# Editing an antibody Fv against Neochlamydia UmuD

The target was protein UmuD from an unclassified Neochlamydia, possibly a single domain of it.

Target: MKTVIFFKSRRFMEETKAIQVPASEIQNILKFIQNKFYRIPLYQYRINAGFPSFGEGDIEKKIDLNELLIKEPDVTFLLKVCGDSMINAGIHHNDIIVVDRSIEPSEGKIVIASLNGELTVKRLRRVADRLMLVAENKAYAPIEITEDTELRIWGVAISVIHAL

Starting Fv: VH: EVQLVQSGAEVKKPGESLKISCKGSGYDILLFYIHWVRQAPGQRLEWMGSILNNNGNVAYNQKFKDRFVFSLDTSVSTAYLQISSLKAEDTAVYYCARELHNWLGYWGQGTTVTVSS VL: DIQMTQSPSSVSASVGDRVTITCSASQGVGFHANWYQQKPGKAPKLLIYHGSVLASGVPSRFSGSGSGTDFTLTISSLQPEDFATYYCQYLLGTIVTFGGGTKLEIK

Predicted starting complex, target first:
């Protein structure tokens, strides 16, 4: 005997469809759905608040980190950072950056690019009509993009994951 | 917004030359490859090649290595396709397109070239 | 060289029909297949990129699937404005090939 399960995303106005599943699999399917989305509470308090209770009524919303960090999963990838060239953007050695290939590279974006054959992470800037790849660290000189530059932009960094 | 605007239709005789322009706006021309795509009447789309800059970052489909030259003028954000020694079989619509991460998201409107006596 | 073989070369279908167009690569191409729609007298328009990702502004009745050598474009409920020729394409760096196209006629 098969039982119908309905699922509706709270984030979107979507058409719903019914599926039939074996009755013996209902609890496994419900557990799979529940475990696919980690709903982690975001409390309304800030760190400098008084003595918070952390009760159910103190939750502002519940967040799935994948939904927070990832817009287009099929064209999003992770890179591990080496070095300190982006430290003033809050990106440290061994951090993980989340890179989205669907985002237009433009002024102010942190881009992942092949630059003369080497992979790099830099901020894209236009200064006095000169197009620049700029480190977020004063120890590193800006790199001008010219007709001599072999360049391919692979994506835009959207988040950094910094383990404590 | 990103736009590619091509030069107008051309009617030419065999043996002549022409130069098609593709003016980009809304982005920096040195950041992205521009592709050229040909479509003869009633035929499939045919990739001709791509260019990032005038200094060695250019690739041609082998079929188009001889009489077809891609170039850029970065001061006016314009890509060019030059065709020399025109033949009747060069009659086609020529498109420019901008690559983003291995797909062609933005296309010019096309330039119709007719080669006949 | 990579060849992209589309099937069928043409299809006639009614409004509301489900239409499936296939594209076969001569060797494995990962997810590096794109789909374009071209209406008569117009430039191609990107529909699907990276095998399955829907381009911005494209109606959700369009979907793409596949990886490796076999790719599929599906229109789940055909509309009158979907009359066009559809092209698959492999693009990775300087290796670029279009399929032969599939002409979709709506009746």
């Amino acid at each position: 005997m098969k039982t119908v399960i309905f699922f509706k995303s709270r984030r979107f106005m979507e058409e719903t469809k019914a599926i039939q599943v074996p009755a013996s699999e209902i609890q496994n399917i419900l557990k799979f759905i529940q475990n696919k989305f980690y709903r982690i509470p975001l409390y309304q308090y800030r760190i400098n608040a008084g003595f918070p209770s952390f009760g159910e009524g103190d939750i502002e919303k519940k967040i799935d980190l994948n939904e927070l960090l990832i817009k287009e999963p099929d064209v999003t990838f992770l890179l591990k950072v080496c070095g300190d060239s982006m430290i003033n953007a809050g990106i440290h050695h061994n951090d993980i950056i989340v890179v989205d290939r669907s985002i237009e590279p433009s002024e102010g974006k942190i881009v992942i690019a092949s630059l003369n054959g080497e992979l790099t992470v830099k901020r894209l800037r236009r200064v006095a009509d000169r197009l620049m790849l700029v480190a977020e660290n004063k120890a590193y000189a800006p790199i001008e993009i010219t007709e001599d530059t072999e360049l391919r932009i692979w994506g835009v960094a959207i988040s950094v994951i910094h383990a404590l | 917004e990103v736009q590619l605007v091509q030069s107008g239709a051309e009617v030419k005789k065999p043996g002549e030359s022409l130069k098609i322009s593709c003016k980009g706006s809304g982005y920096d021309i040195l950041l992205f490859y521009i592709h050229w795509v040909r479509q003869a009447p009633g035929q499939r789309l045919e990739w001709m090649g791509s260019i990032l800059n005038n200094n060695g970052n250019v690739a041609y489909n082998q079929k188009f290595k001889d009489r077809f030259v891609f170039s850029l003028d970065t001061s006016v954000s314009t890509a060019y396709l030059q065709i020399s020694s025109l033949k009747a079989e060069d009659t086609a619509v020529y498109y420019c397109a901008r690559e983003l991460h291995n797909w062609l998201g933005y296309w010019g409107q096309g330039t119709t070239v007719t080669v006949s006596s | 060289d990579i060849q992209m073989t589309q099937s069928p070369s043409s299809v006639s279908a009614s409004v509301g029909d489900r239409v499936t167009i296939t594209c076969s690569a001569s060797q494995g191409v990962g997810f590096h297949a794109n789909w374009y729609q071209q209406k008569p007298g117009k430039a191609p328009k990107l529909l699907i990129y990276h095998g399955s990702v829907l381009a911005s502004g494209v109606p959700s009745r369009f979907s793409g699937s596949g990886s490796g050598t076999d790719f599929t474009l599906t229109i789940s409920s055909l509309q009158p404005e979907d009359f066009a020729t559809y092209y698959c394409q492999y693009l990775l760096g300087t290796i670029v090939t279009f399929g032969g196209g599939t002409k979709l006629e709506i009746k």

The site combined strand residues, including Leu124, Arg126, Leu131 and Leu151 to Trp154, with loops around Asp74, Arg101 and Glu147. Every structure and binding outcome here was computed, not measured.

Numbering is sequential along each chain. Antibody residues are marked VH or VL, and unmarked ones are the target's. The reference is the best design at each point.

## 1. VH leucines

VH Leu30 to Phe, Leu31 to Val, Leu52 to Phe and Leu100 to Val came together. These leucines had rested, respectively, against Ile145 to Glu147, the Leu124/Leu131/Ile153 patch, Leu151 and Pro105. With these edits, predicted binding declined sharply. No reliable pose emerged, and no single edit could be blamed.

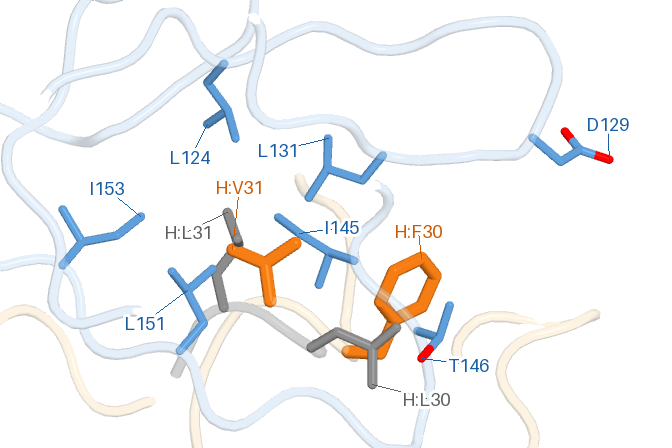
VH Leu31 to Val and Leu30 to Phe near Leu124, Leu131 and Ile145, with old side chains gray, new ones orange and target residues blue. Only one of the repeated predictions is pictured each time, with dashes for its possible hydrogen bonds; a bond that most other predictions lack is treated as absent in the text.

## 2. VH Asn54

VH Asn54 to Tyr replaced a CDR-H2 residue that only grazed Glu147. In simulations, the mutant bound far less favorably than the reference. Its placement was uncertain; perhaps the ring crowded the target loop or distorted CDR-H2.

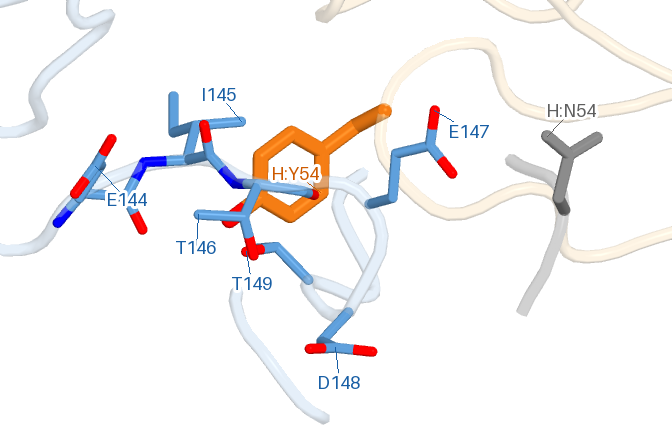
VH Asn54 to Tyr, overlaid on the reference pose, beside Glu144 to Thr149.

## 3. VH Arg98

VH Arg98 to Thr changed the CDR-H3 residue that formed a salt bridge with Glu104. Predicted recognition was much poorer. No dependable pose was found, but short, neutral threonine cannot make that bridge, which suggested the charge pair mattered.

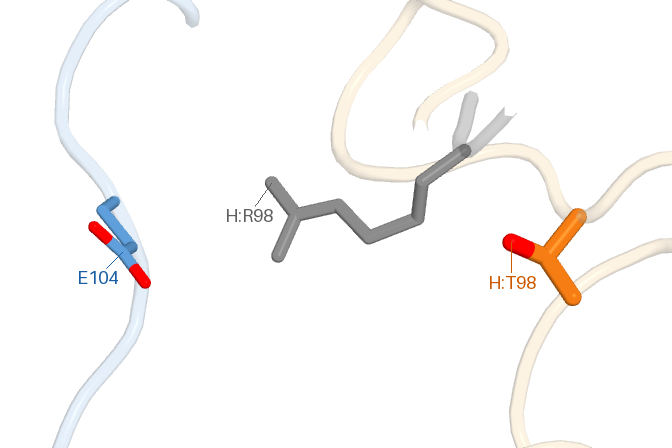
VH Arg98 to Thr, with Glu104.

## 4. VL Phe31

VL Phe31 to Lys altered a CDR-L1 residue with no consistent target contact. Predicted binding improved, and this mutant became the reference. The lysine only brushed Asp74, so loose electrostatic attraction was a plausible but unproven reason.

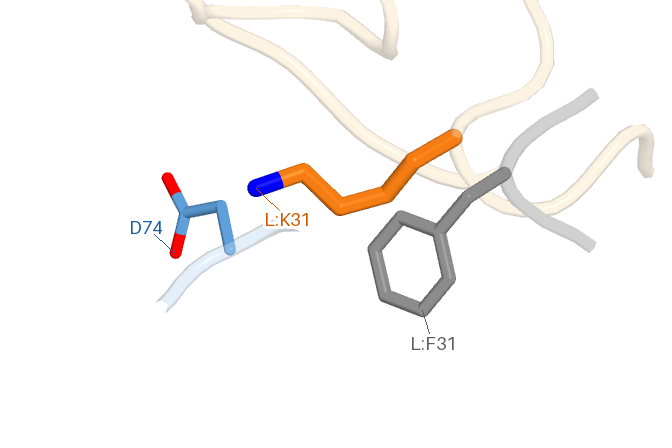
VL Phe31 to Lys, with Asp74.

## 5. VH His101

VH His101 to Asn changed a CDR-H3 residue that hydrogen-bonded with Arg101 and the Ile153 backbone, touching both residues and Trp154. The modelled mutant bound more favorably and was carried forward. Asparagine gave up Ile153 but kept the Arg101 bonds and Trp154 contact, while VL Tyr49 gained Ser102. A smaller polar group probably fitted better against this backbone.

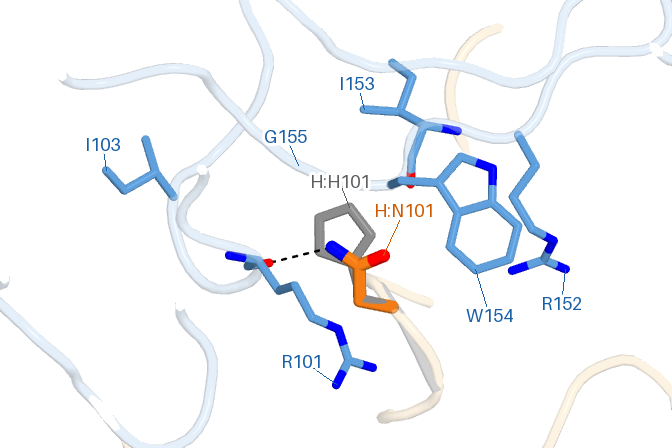
VH His101 to Asn, with Arg101, Ile153 and Trp154.

## 6. CDR-H1 and CDR-H3

This mutant combined VH Leu30 to Phe, Phe32 to Ile, Arg98 to His and Leu100 to Met. The old residues had met Ile145 to Glu147, Pro105, Glu104 and Pro105, respectively. Computed recognition was far poorer, with no credible pose. Losing VH Arg98 again may have contributed, though the other edits confounded the comparison.

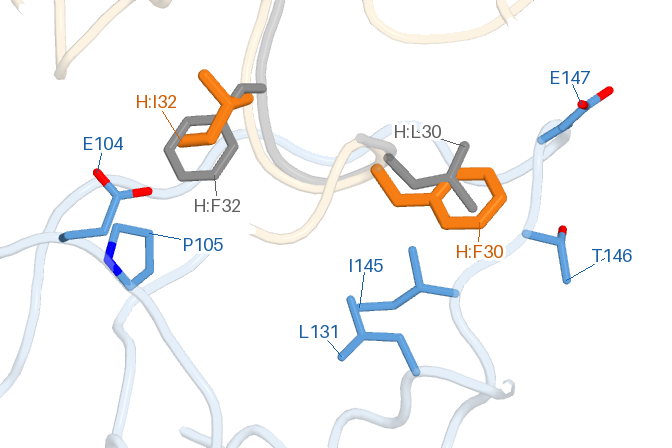
VH Leu30 to Phe and Phe32 to Ile, with Pro105, Leu131 and Ile145 to Glu147.

## 7. VH Asn101

VH Asn101 to Trp replaced the residue that hydrogen-bonded with Arg101 and touched Trp154. Predicted binding declined. The indole lay against Arg101, Arg152 and Trp154, but the hydrogen bonds were gone. Added bulk apparently could not substitute for them.

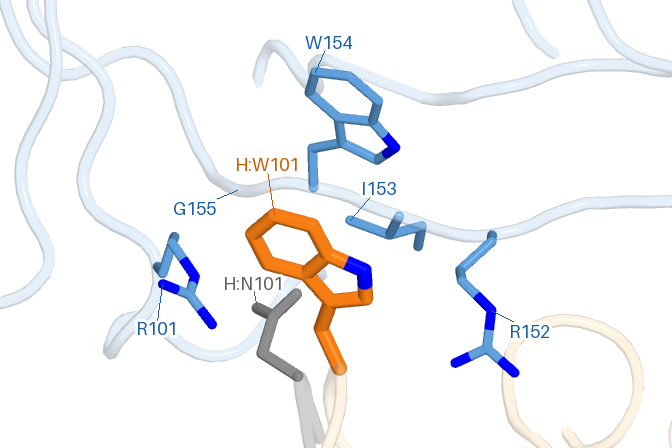
VH Asn101 to Trp, with Arg101, Arg152 and Trp154.

## 8. Across the VH loops

The edits were VH Leu30 to Phe, Leu52 to Ile, Asn55 to Asp and Asn101 to Asp. The leucines had touched Ile145 to Glu147 and Leu151; the asparagines had hydrogen-bonded with Glu147 and Asp148, and with Arg101. In simulations, the mutant bound far less favorably and had no trustworthy pose. VH Asp55 may have repelled its acidic neighbours. VH Phe30 had also appeared in mutants 1 and 6, though never alone.

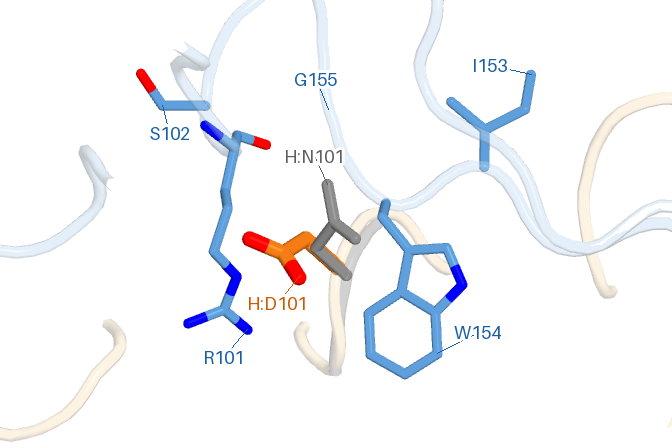
VH Asn101 to Asp, overlaid on the reference pose, with Arg101, Ile153 and Trp154.

## 9. CDR-H1, CDR-H2 and CDR-L2

VH Leu31 to Phe, Asn55 to Phe and Asn57 to Asp accompanied VL Ser52 to Thr. The originals had, respectively, touched the Leu124/Leu131/Ile153 patch, hydrogen-bonded with Glu147 and Asp148, touched Glu150, and hydrogen-bonded with Asp74. Predicted recognition was much poorer.

VH Phe31 reached more hydrophobic residues, VL Thr52 kept its bond and VL Lys31 gained a salt bridge with Asp74. However, VH Phe55 lost the hydrogen bonds, VH Asp57 put an acid near Glu150, and VH Leu100 left Pro105. These costs may have outweighed the gains.

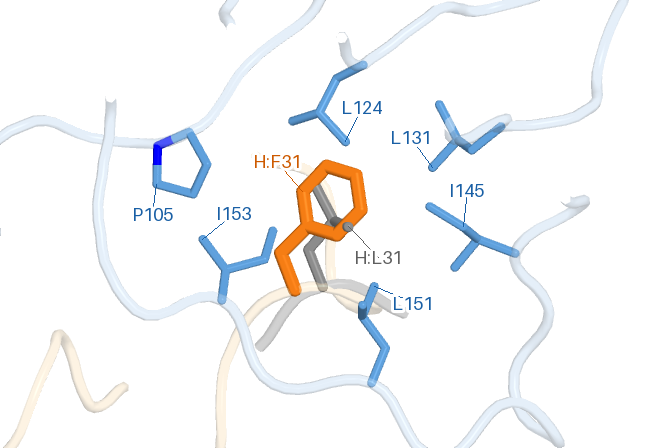
VH Leu31 to Phe, with Pro105, Leu124, Leu131 and Ile153.

## 10. CDR-H1 and both CDR3 loops

VH Asp28 to Glu, Leu30 to Arg and Asn102 to Tyr came with VL Val96 to Gly. The aspartate had paired with Arg126 and touched Leu131, the leucine lay against Ile145 to Glu147, and the asparagine skimmed Arg101 and Arg152. The valine had no lasting contact. Predicted binding improved, and all four edits entered the reference.

VH Glu28 preserved the old contacts. VH Arg30 reached Leu131 and hydrogen-bonded to the Asp129 backbone, despite the like charge of nearby Arg126. VH Tyr102 leaned against Arg152 and hydrogen-bonded to it, while VL Gly96 stayed off the target. Elsewhere, VH Tyr33 gained a bond to the Leu151 backbone, and contacts with Glu147 rearranged. The new hydrogen bonds may have helped, but no edit was isolated.

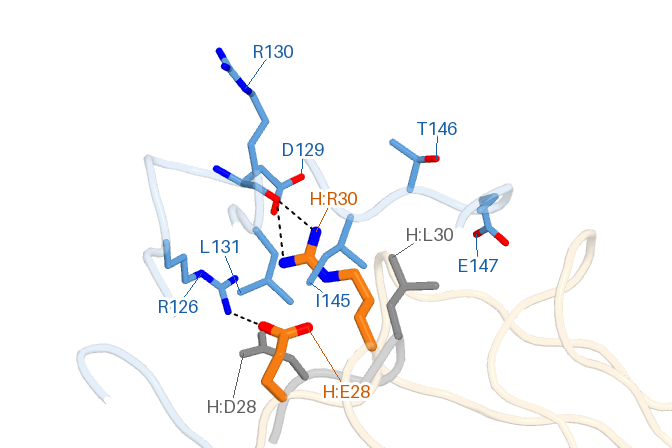
VH Leu30 to Arg and Asp28 to Glu, with Arg126, Asp129 and Leu131.

## 11. VH Asn53 and peripheral positions

VH Ile34 to Met and Asn53 to Thr joined VL Thr94 to Asn and Ile95 to Val. Only VH Asn53 had engaged the target, touching Glu147 and hydrogen-bonding to the Thr149 backbone. The modelled mutant bound less favorably. None of the new residues made stable contact. VH Asn54 took over the Thr149 bond, but VH Tyr33 and Leu52 lost Leu151, suggesting that the interface had loosened there.

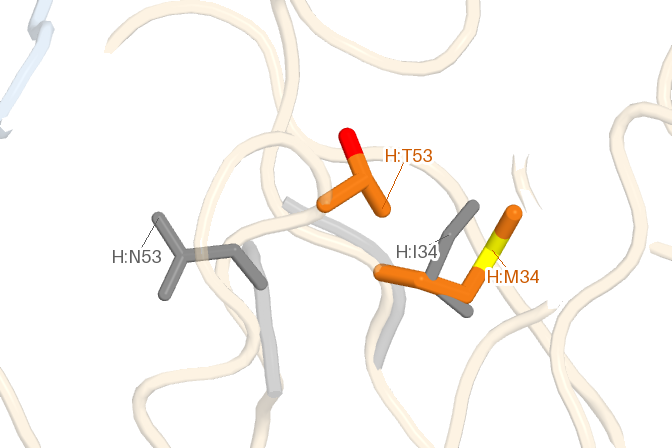
VH Asn53 to Thr and Ile34 to Met, with the reference overlaid on the mutant's pose and no target residue near enough to draw.

## 12. VH Asn55

VH Asn55 to Arg changed a residue hydrogen-bonded to Asp148 and, backbone to backbone, to Glu147. Predicted recognition was intact but no better, so the reference stayed. Arginine kept the backbone bond and formed a salt bridge with Asp148, apparently an even trade.

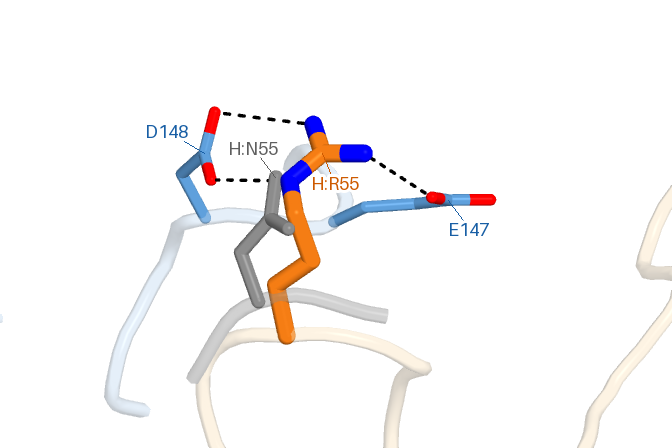
VH Asn55 to Arg, with Glu147 and Asp148.

## 13. VH Gly105

VH Gly105 to Lys added a side chain at a CDR-H3 position without regular target contact. Predicted binding held steady, and the edit was not kept. Lysine only glanced off Ser102 and Glu104, while VH Tyr33 lost its Leu151 bond. Any attraction was presumably small or offset.

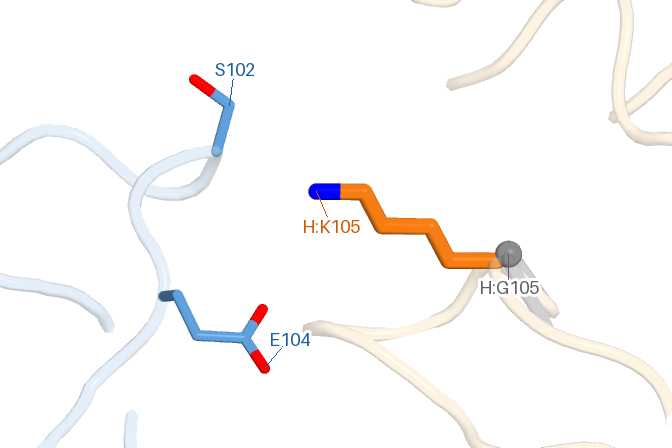
VH Gly105 to Lys, with Ser102 and Glu104.

## 14. CDR-H1, CDR-H2 and CDR-L1

VH Arg30 to Thr, Tyr33 to Asp and Asn53 to Thr came with VL His32 to Tyr. The VH residues had hydrogen-bonded to the backbones of Asp129, Leu151 and Thr149, respectively; the histidine had just reached Arg101. In simulations, the mutant bound far less favorably. No convincing pose remained, possibly because several backbone anchors were replaced at once.

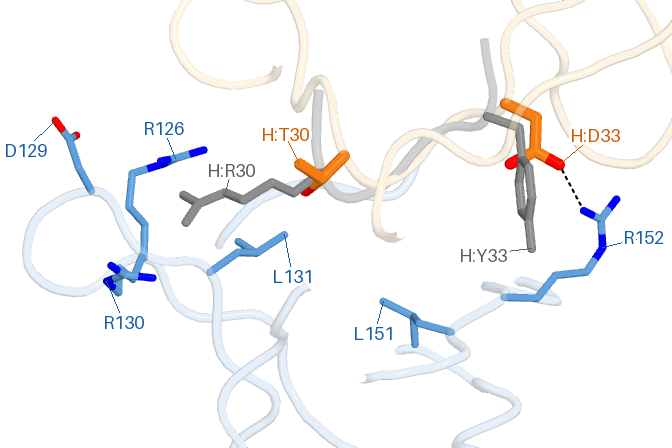
VH Arg30 to Thr and Tyr33 to Asp, with Asp129, Leu131, Leu151 and Arg152.

## 15. VH Val58

VH Val58 to Pro altered a CDR-H2 residue that did not steadily engage the target. Computed recognition was about the same, and the reference stood. Proline also stayed clear. Hydrogen bonds to Glu147, Leu151 and Arg101 disappeared elsewhere, so the contacts did not explain the tolerance.

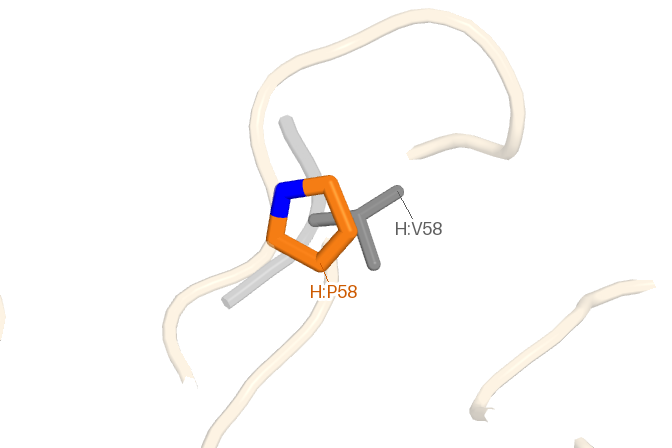
VH Val58 to Pro, with no target residue near enough to draw.

## 16. VH Tyr33

VH Tyr33 to Asp, now alone, replaced a ring that lay against Arg152 and hydrogen-bonded to the Leu151 backbone. Predicted binding declined. Aspartate scarcely reached Arg152, and VH Leu52 and Asn53 lost their contacts too. Tyrosine's reach and shape seemed more useful than a complementary charge.

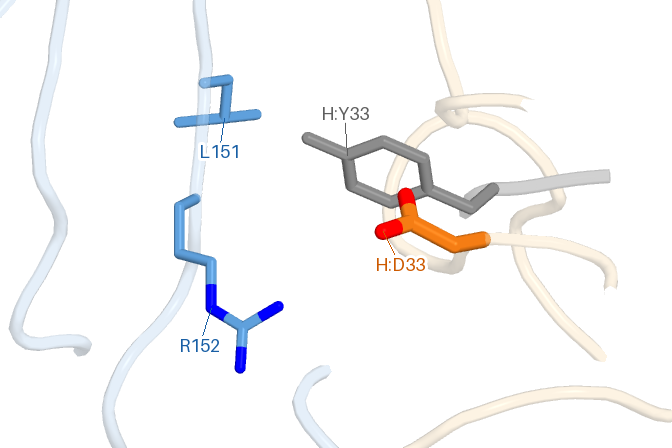
VH Tyr33 to Asp, with Leu151 and Arg152.

## The resulting design

Mutant 10 was best overall, carrying VH Glu28, Arg30, Asn101 and Tyr102 with VL Lys31 and Gly96. It was predicted to bind far better than the start, with moderate confidence in the interface.

Final Fv: VH: EVQLVQSGAEVKKPGESLKISCKGSGYEIRLFYIHWVRQAPGQRLEWMGSILNNNGNVAYNQKFKDRFVFSLDTSVSTAYLQISSLKAEDTAVYYCARELNYWLGYWGQGTTVTVSS VL: DIQMTQSPSSVSASVGDRVTITCSASQGVGKHANWYQQKPGKAPKLLIYHGSVLASGVPSRFSGSGSGTDFTLTISSLQPEDFATYYCQYLLGTIGTFGGGTKLEIK

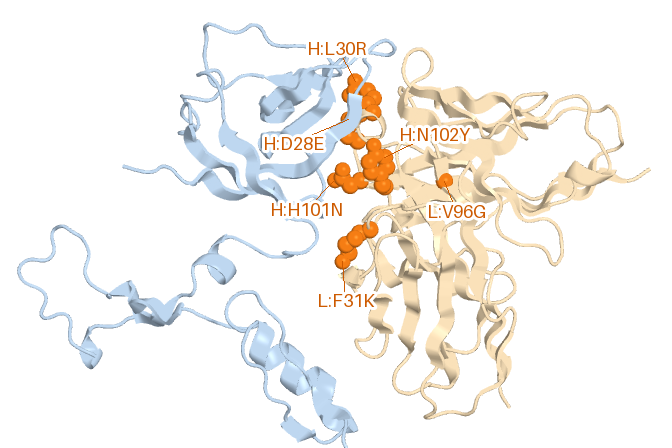
The final complex, with the target pale blue, the Fv pale orange and side chains differing from the start as orange spheres.

## What this target wants

Single edits gave the clearest guidance. The predictions favored arginine at VH 98 opposite Glu104, tyrosine at VH 33 against Leu151 and Arg152, a compact hydrogen-bonding residue at VH 101 beside Arg101, and lysine over phenylalanine at VL 31 near Asp74. At VH 55, asparagine and arginine served Asp148 about equally.

With less direct support, the models favored an acid at VH 28 for Arg126, VH Arg30 and Asn53 bonding to target backbone, and VH Glu99 and Tyr102 engaging Arg152. Leucines at VH 31 and 52 covered the hydrophobic strand residues.

The predictions argued against tyrosine at VH 54, tryptophan at VH 101, threonine at VH 98 and aspartate at VH 33. Phenylalanine at VH 30 and acids facing the Glu147 to Glu150 loop were also suspect, though tested only in combination.